# Side-chain swaps in a minibinder against a MarR family regulator

The target is a DNA-binding transcriptional regulator of the MarR family, from Oceanospirillaceae. The site is a largely helical surface on which the target's P121, L122, L124, A125, A128 and F129 form a nonpolar strip, with K118 and the loop residues R43 and F44 toward one end.

Target sequence: MNDKHATQDTKEQHLDLSHYFPYQLATLDTAVSQSISQLYSGRFNLNRQEWRIMAALGNTNAMSAKEIAAHCNLEKMQVSRTISRLRDSELIHQQEDHDDRRYTRLSLTEKGRGIYKKLVPLILAREAFILSALSDEELHQLLGLMEKIRHKALELQQWG

The binder has 63 residues, arranged as two helices preceded by a short loop.

Starting design: HLRMNKENVAVFQPIERELEDRLEAVDELAEAGISEEEKERLEDAAFDIFIDKWDALVAAINQ

Here is the predicted structure of the unmutated complex.
Amino acid sequence: MNDKHATQDTKEQHLDLSHYFPYQLATLDTAVSQSISQLYSGRFNLNRQEWRIMAALGNTNAMSAKEIAAHCNLEKMQVSRTISRLRDSELIHQQEDHDDRRYTRLSLTEKGRGIYKKLVPLILAREAFILSALSDEELHQLLGLMEKIRHKALELQQWG
Amino acid sequence: HLRMNKENVAVFQPIERELEDRLEAVDELAEAGISEEEKERLEDAAFDIFIDKWDALVAAINQ
Repeated sequence: MNDKHATQDTKEQHLDLSHYFPYQLATLDTAVSQSISQLYSGRFNLNRQEWRIMAALGNTNAMSAKEIAAHCNLEKMQVSRTISRLRDSELIHQQEDHDDRRYTRLSLTEKGRGIYKKLVPLILAREAFILSALSDEELHQLLGLMEKIRHKALELQQWG
Repeated sequence: HLRMNKENVAVFQPIERELEDRLEAVDELAEAGISEEEKERLEDAAFDIFIDKWDALVAAINQ
């Protein structure tokens, strides 16, 4: 074993974050999300979790807290706190299920719907601006490649 | 749903700039002391104009 102290340190495999695919995805997500978050965090004083819940409720007339947690990929404690803040801001309405309080129904108020209607076009335009860096063919290919990677990753979860 | 190319993005930029300009003017009036109620009214008006133009452009693109 040619194992001098300095040369032995170079025998280990190293993870180069700049070329590590999950890190590259996270970096891209940060850049895209940062430009979009300014739209809801500035004039409307919403954080990311608040906007995600409002966006989910904007597409659906009503959701339970459980459905929101699953849809927004948020933990139950985060959902509970965020719902409380949105309710205190009068952006959402909460109606308890008479038979089981664990199945409360949540929906946007008129005020919350107004903010949602203002934000959706701005967010879609920002997304379109970012994606305009690609030709139509490049975007189509990218989305297909992302789908292939997602399916391959899901195989690991099914097989173990 | 809205899918945009580079040419479609350029069509939306002017109406976004108009909204930004109107909101900046509202912010200046707010610093000059208009009430919160008047500020909200002016912001809503600016957004209403923007949303109407946005909807029209989306409808034209999706044709």

All structures and outcomes here come from a prediction model and are not measured, so real binding may differ. Each trial is made from, and compared with, the working design, meaning the best variant so far.

## Trial 1: L23F

With L23F, predicted binding goes down sharply, and the starting design stays. In the binder's first helix, L23 rests against the target's R43. The phenyl ring may be too bulky there, but the variant has no reliable pose in which to check.

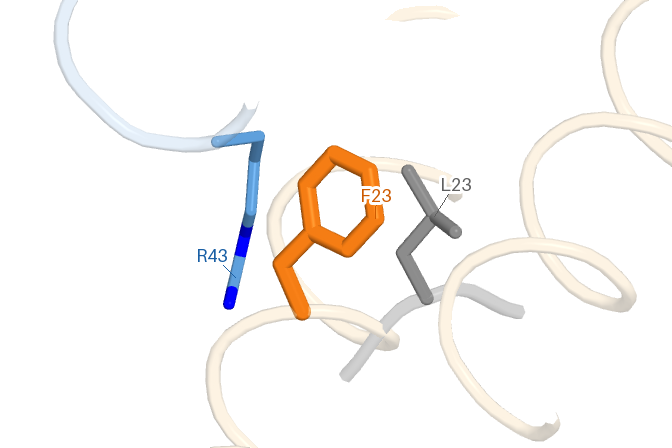
L23F beside the target's R43, with the old side chain gray, the new one orange and the target residue blue. The close-ups each come from a single predicted structure, whose polar contacts are dashed; the description keeps to bonds found in a majority of the models.

## Trial 2: V9F and E20Y

Binding after V9F and E20Y is predicted to improve, and both first-helix swaps enter the working design. V9 touches the target's A128 and F129, whereas F9 concentrates on F129, pairing two aromatic side chains. E20 has no stable partner, and Y20 only grazes the target's L39, L122 and R126.

The binder also shifts, its R3 gaining a salt bridge to the target's D136 and its F12 reaching A125, while its F47 leaves R43. Neither swap can be credited alone.

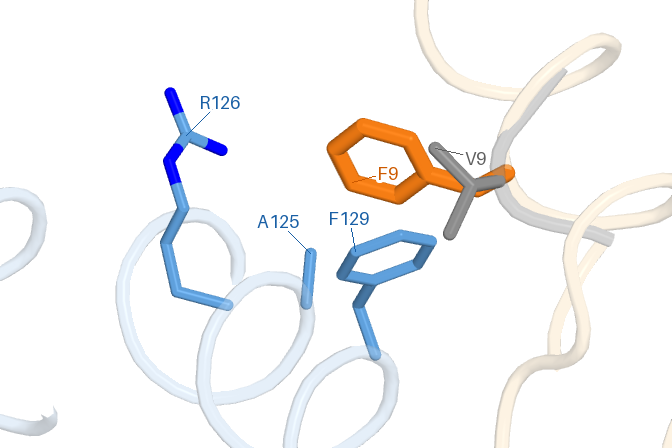
V9F with the target's A125, R126 and F129, the old binder laid onto the new pose.

## Trial 3: M4I and D44S

The variant with M4I and D44S shows a loss in computed affinity and is set aside. The binder's loop residue M4 lies on the target's A125 and A128, its backbone hydrogen-bonded to A128 and S132. The branched I4 touches L124 and A128 without those bonds. In the second helix, neutral S44 gives up a salt bridge to the target's K118. Either loss could matter, as could the broken bridge from the binder's R3 to D136.

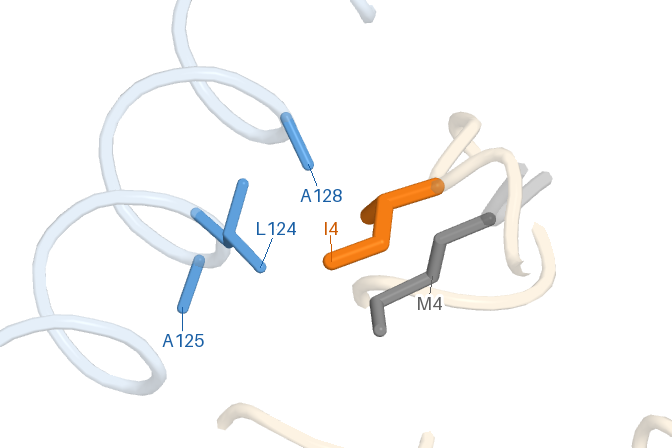
M4I with the target's L124, A125 and A128, the old binder laid onto the new pose.

## Trial 4: F47W and F50V

With F47W and F50V installed, the binder is expected to be far inferior, and neither is kept. From the second helix, F47 covers the target's F44 and K118, and F50 covers P121 and L122. Enlarging one ring and removing the other plausibly spoils the fit, though the variant cannot be placed with confidence.

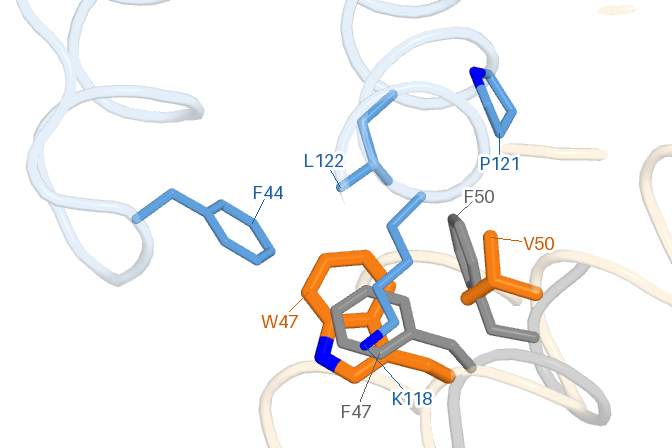
F47W and F50V with the target's F44, K118, P121 and L122.

## Trial 5: N5W and F12L

Modelled binding goes down with N5W and F12L, so both are dropped. In the binder's loop, N5 skims the target's S132, and the much larger W5 merely skims A128. L12 keeps F12's contact with the target's A125. As the pose moves, the binder's L2 and K6 find new partners but its M4 loses its packing on A128, which may outweigh those gains.

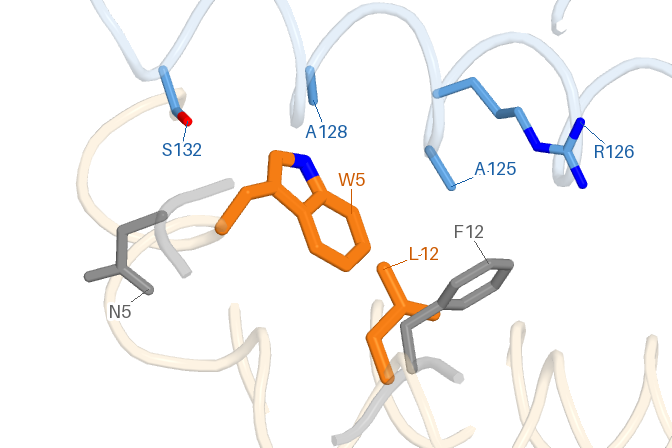
F12L and N5W with the target's A125, R126, A128 and S132.

## Trial 6: M4Y and F47L

Predicted binding after M4Y and F47L is greatly reduced, and the working design stands. The swaps alter two separate footholds, the loop's on the target's A125 and A128 and the second helix's on its F44 and K118. No dependable pose emerges to show which suffers.

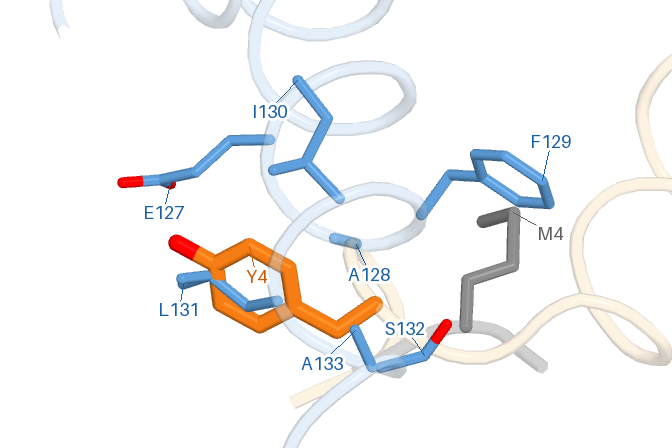
M4Y with the target's E127 through A133, the variant laid onto the earlier design's pose.

## Trial 7: M4F and R17K

The variant with M4F and R17K shows a large gain in predicted affinity and becomes the working design. F4 retains the packing on the target's A125 and A128 and the backbone hydrogen bond to A128. It loses the bond to S132 but reaches F129, which the binder's F9 also touches. This aromatic cluster is the likelier cause, since neither residue at binder position 17 holds a steady contact, but the pair leaves that unproven.

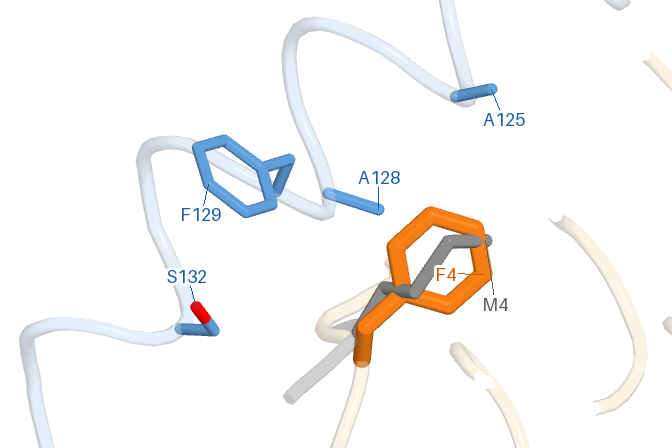
M4F with the target's A125, A128, F129 and S132.

## Trial 8: L23E and W54I

Carrying L23E and W54I, the binder is modelled as far inferior, and the pair is discarded. E23 replaces packing on the target's R43 with a salt bridge. In the second helix, the broad ring of W54 spans the target's P121, L124 and A125, while I54 reaches only P121. The pose shifts and the binder's H1 leaves the target's L131 and L139. Whatever the new charge pair offers, it appears insufficient.

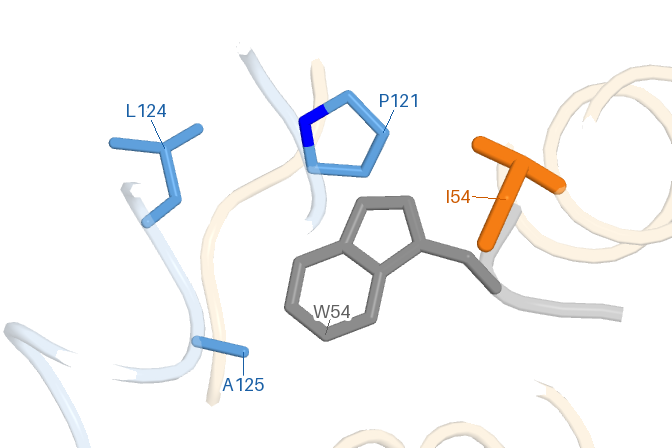
W54I with the target's P121, L124 and A125.

## Trial 9: R3N and I51D

Computed binding falls steeply with R3N and I51D, and neither is retained. The binder's R3 lies along the target's L131, S135 and L139, hydrogen-bonds to the backbone of L134 and pairs with D136. Short, neutral N3 only brushes D136, and neighboring loop contacts disappear. In the second helix, D51 loses isoleucine's faint contacts with the target's K117, K118 and P121, and forms no salt bridge with either lysine.

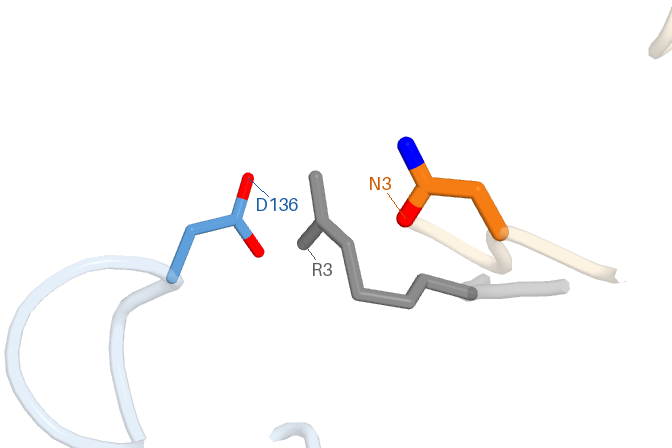
R3N with the target's D136, the old binder laid onto the new pose.

## Trial 10: F12Y

Binding after F12Y is improved in the prediction, and the swap joins the working design. Y12 sits on the target's A125 as F12 does, and the binder's E16 regains packing on L122 that was lost in trial 7. The added hydroxyl may suit a partly exposed position, but it shows no hydrogen bond to the target that would explain the gain.

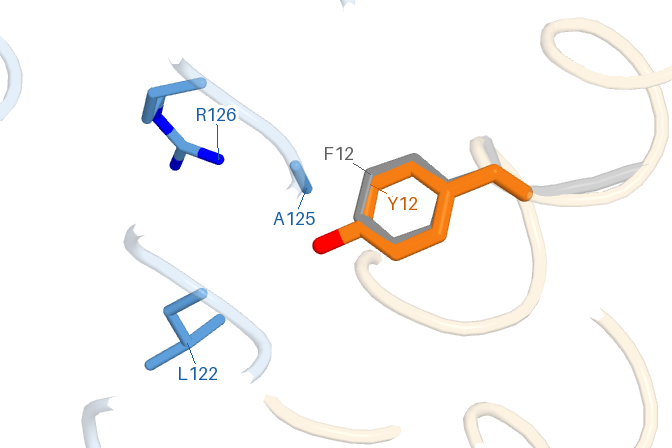
F12Y with the target's L122, A125 and R126.

## Trial 11: H1F and W54I

The variant with H1F and W54I suffers a large loss in modelled affinity and is not kept. The binder's H1 lies on the target's L131 and L139. F1 instead occupies P121, L124 and A125, the patch that I54 has all but vacated, and the binder's L2 and R3 lose packing. The uncovered patch may draw the new ring over, pulling the loop out of place.

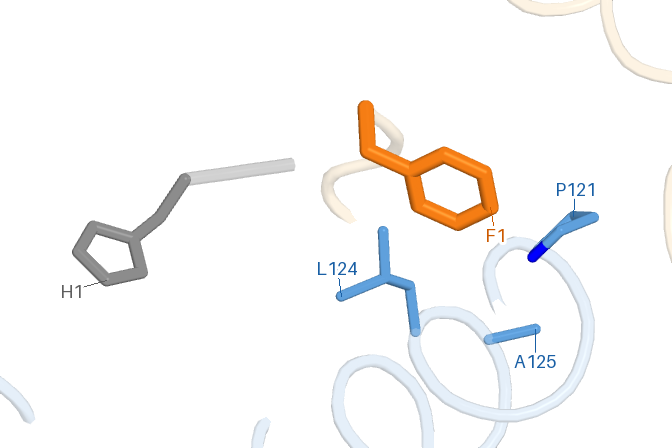
H1F with the target's P121, L124 and A125, the old binder laid onto the new pose.

## Trial 12: F4M and W54F

With F4M and W54F installed, the binder is predicted to be roughly equivalent, so the working design keeps F4 and W54. M4 packs only on the target's A128, while F54 holds P121 and L124 but not A125.

Given trial 7, a penalty for methionine would seem likely. New contacts from the binder's F9 to the target's A128 and S132 may compensate, suggesting that the value of F4 depends on its surroundings.

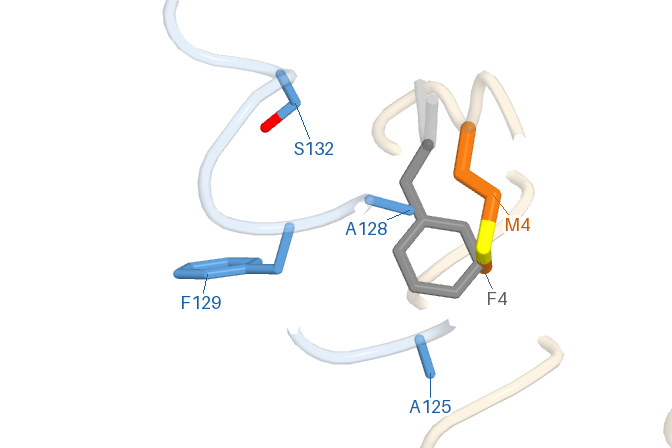
F4M with the target's A125, A128, F129 and S132.

## Trial 13: R3V

Predicted binding stays about level with R3V, and R3 remains. V3 packs on the target's L131 and S132, without the salt bridge to D136 or the hydrogen bond to L134. Those polar links therefore look dispensable when packing on L131 survives, and the lost bridge alone is unlikely to explain trial 9.

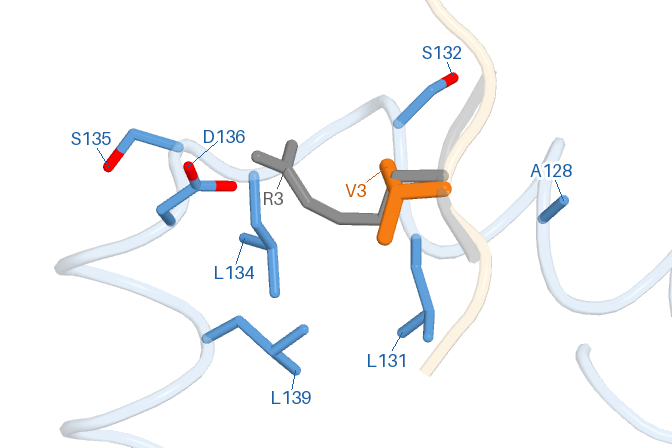
R3V with the target's A128, L131, S132, L134, S135, D136 and L139.

## Trial 14: Y12L and Y20V

Expected binding after Y12L and Y20V is much reduced, and both tyrosines stay. L12 scarcely reaches the target's A125, and V20 loses the light touch on its L39 and L122. The binder's L2, R3 and F4 also shed contacts, so the rings may help position the binder as a whole. As in trial 5, leucine at position 12 accompanies a loss without being isolated.

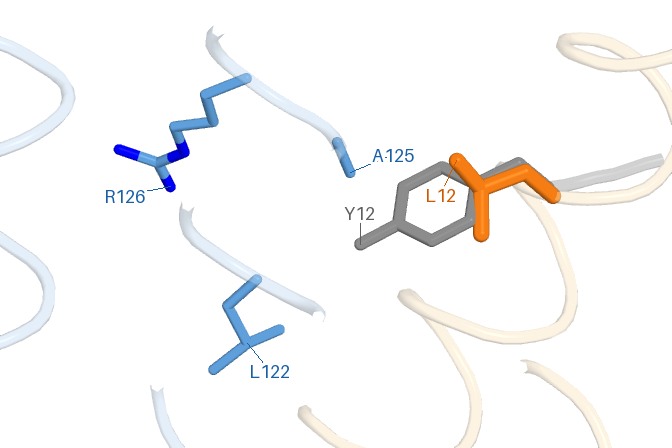
Y12L with the target's L122, A125 and R126.

## Trial 15: L19F

Variant L19F shows a loss in predicted affinity and is set aside. In the first helix, F19 packs on the target's L122, which L19 hardly reaches, but the binder's E16 loses its own contact there. The ring may simply displace a useful neighbor.

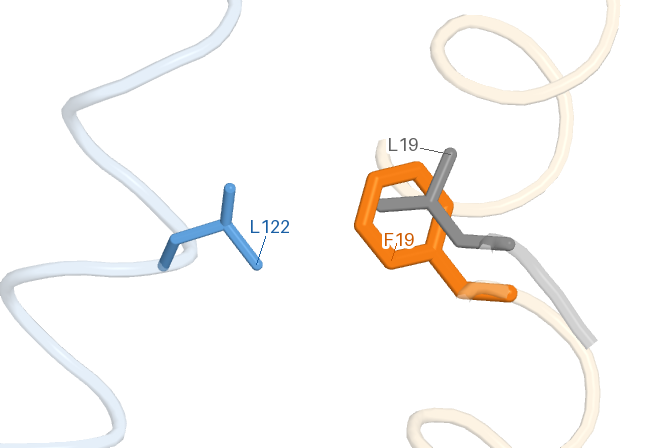
L19F with the target's L122.

## Trial 16: F4L and W54I

With F4L and W54I in place, the binder is computed to be far inferior, and both are rejected. L4 keeps the target's A125 and A128 but misses F129, I54 holds only P121, and the binder's H1 and L2 lose contacts. These aliphatic side chains are hydrophobic, yet seem too small to cover the strip as the rings do.

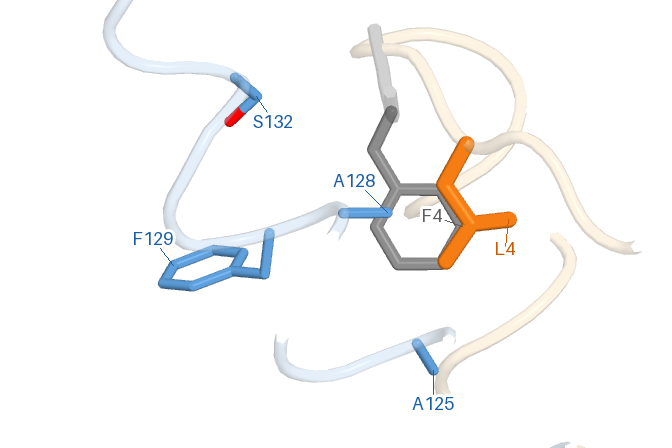
F4L with the target's A125, A128, F129 and S132.

## Trial 17: R3L and F47V

Modelled binding drops sharply with R3L and F47V, leaving the working design unchanged. L3 finds no lasting partner, and V47 retains the target's K118 but loses its R43 and F44. The binder moves, bringing its Y20 against the target's L39 and R43 while its H1 and L2 lose their holds. Both ends of the interface appear disturbed.

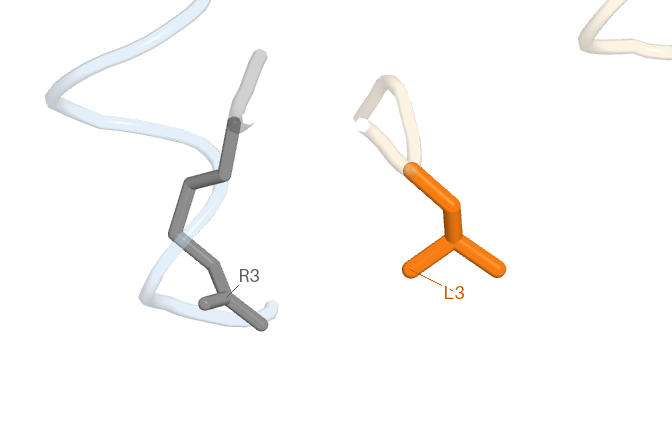
R3L, the old binder laid onto the new pose, with no target residue close enough to draw.

## Trial 18: R3L and F4S

Binding after R3L and F4S is predicted to be greatly reduced, and neither swap is adopted. Small, polar S4 only grazes the target's A128 and lacks the backbone hydrogen bond. L3 turns up on the target's A125, away from arginine's place by L131 and D136. Without its ring, the loop probably slips out of register.

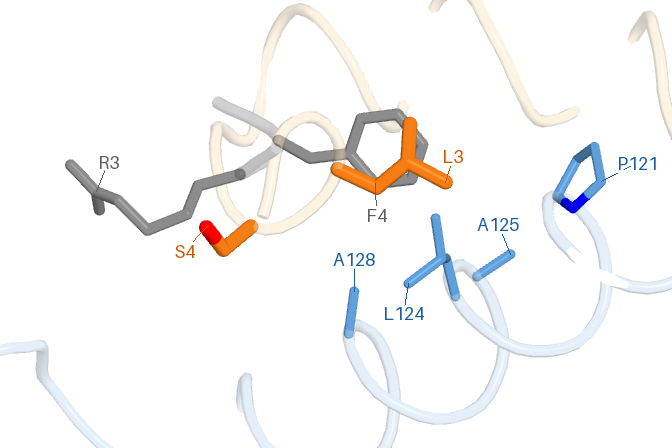
R3L and F4S with the target's P121, L124, A125 and A128, the old binder laid onto the new pose.

## The best design

The working design from trial 10 ranks highest. It carries M4F, V9F, F12Y, R17K and E20Y, has a confidently modelled interface, and is predicted to bind far better than the start.

Final sequence: HLRFNKENFAVYQPIEKELYDRLEAVDELAEAGISEEEKERLEDAAFDIFIDKWDALVAAINQ

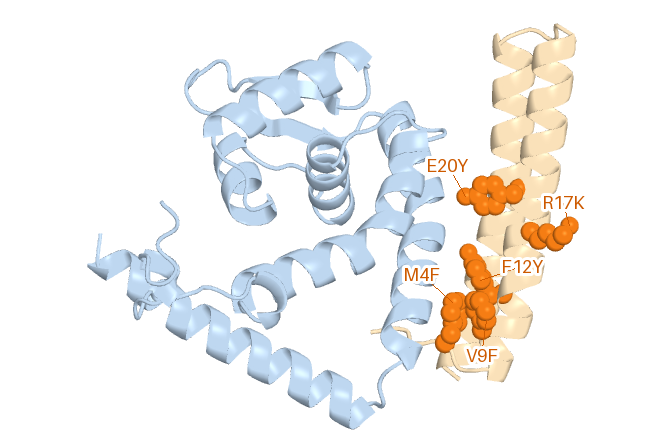
The whole final complex, with the target pale blue, the binder pale orange and side chains that differ from the start as orange spheres.

## What this target wants from a binder

The predictions favor aromatic side chains along the nonpolar strip: the binder's F4 and F9 around the target's F129, Y12 on A125, F50 on P121 and L122, and W54 across P121, L124 and A125. Methionine at 4 with phenylalanine at 54 is tolerated. Much of this evidence comes from paired swaps, so individual roles remain inferences.

At one end, the favored binder loop lays H1 and either arginine or valine at position 3 against the target's L131, with a backbone hydrogen bond from position 4 to A128. At the other, the binder's F47 meets the target's R43, F44 and K118, and its L23 rests on R43. The binder's acidic D27 and E43 pair with the target's R43, and its D44 with K118, though none is tested alone.

The predictions disfavor phenylalanine in place of the binder's L19 or L23. They also disfavor every combination tried that puts isoleucine at 54, leucine at 12 or aspartate at 51, replaces F47, or gives position 4 anything but phenylalanine or methionine. An added contact seems worth little if it displaces a neighbor or unseats the loop.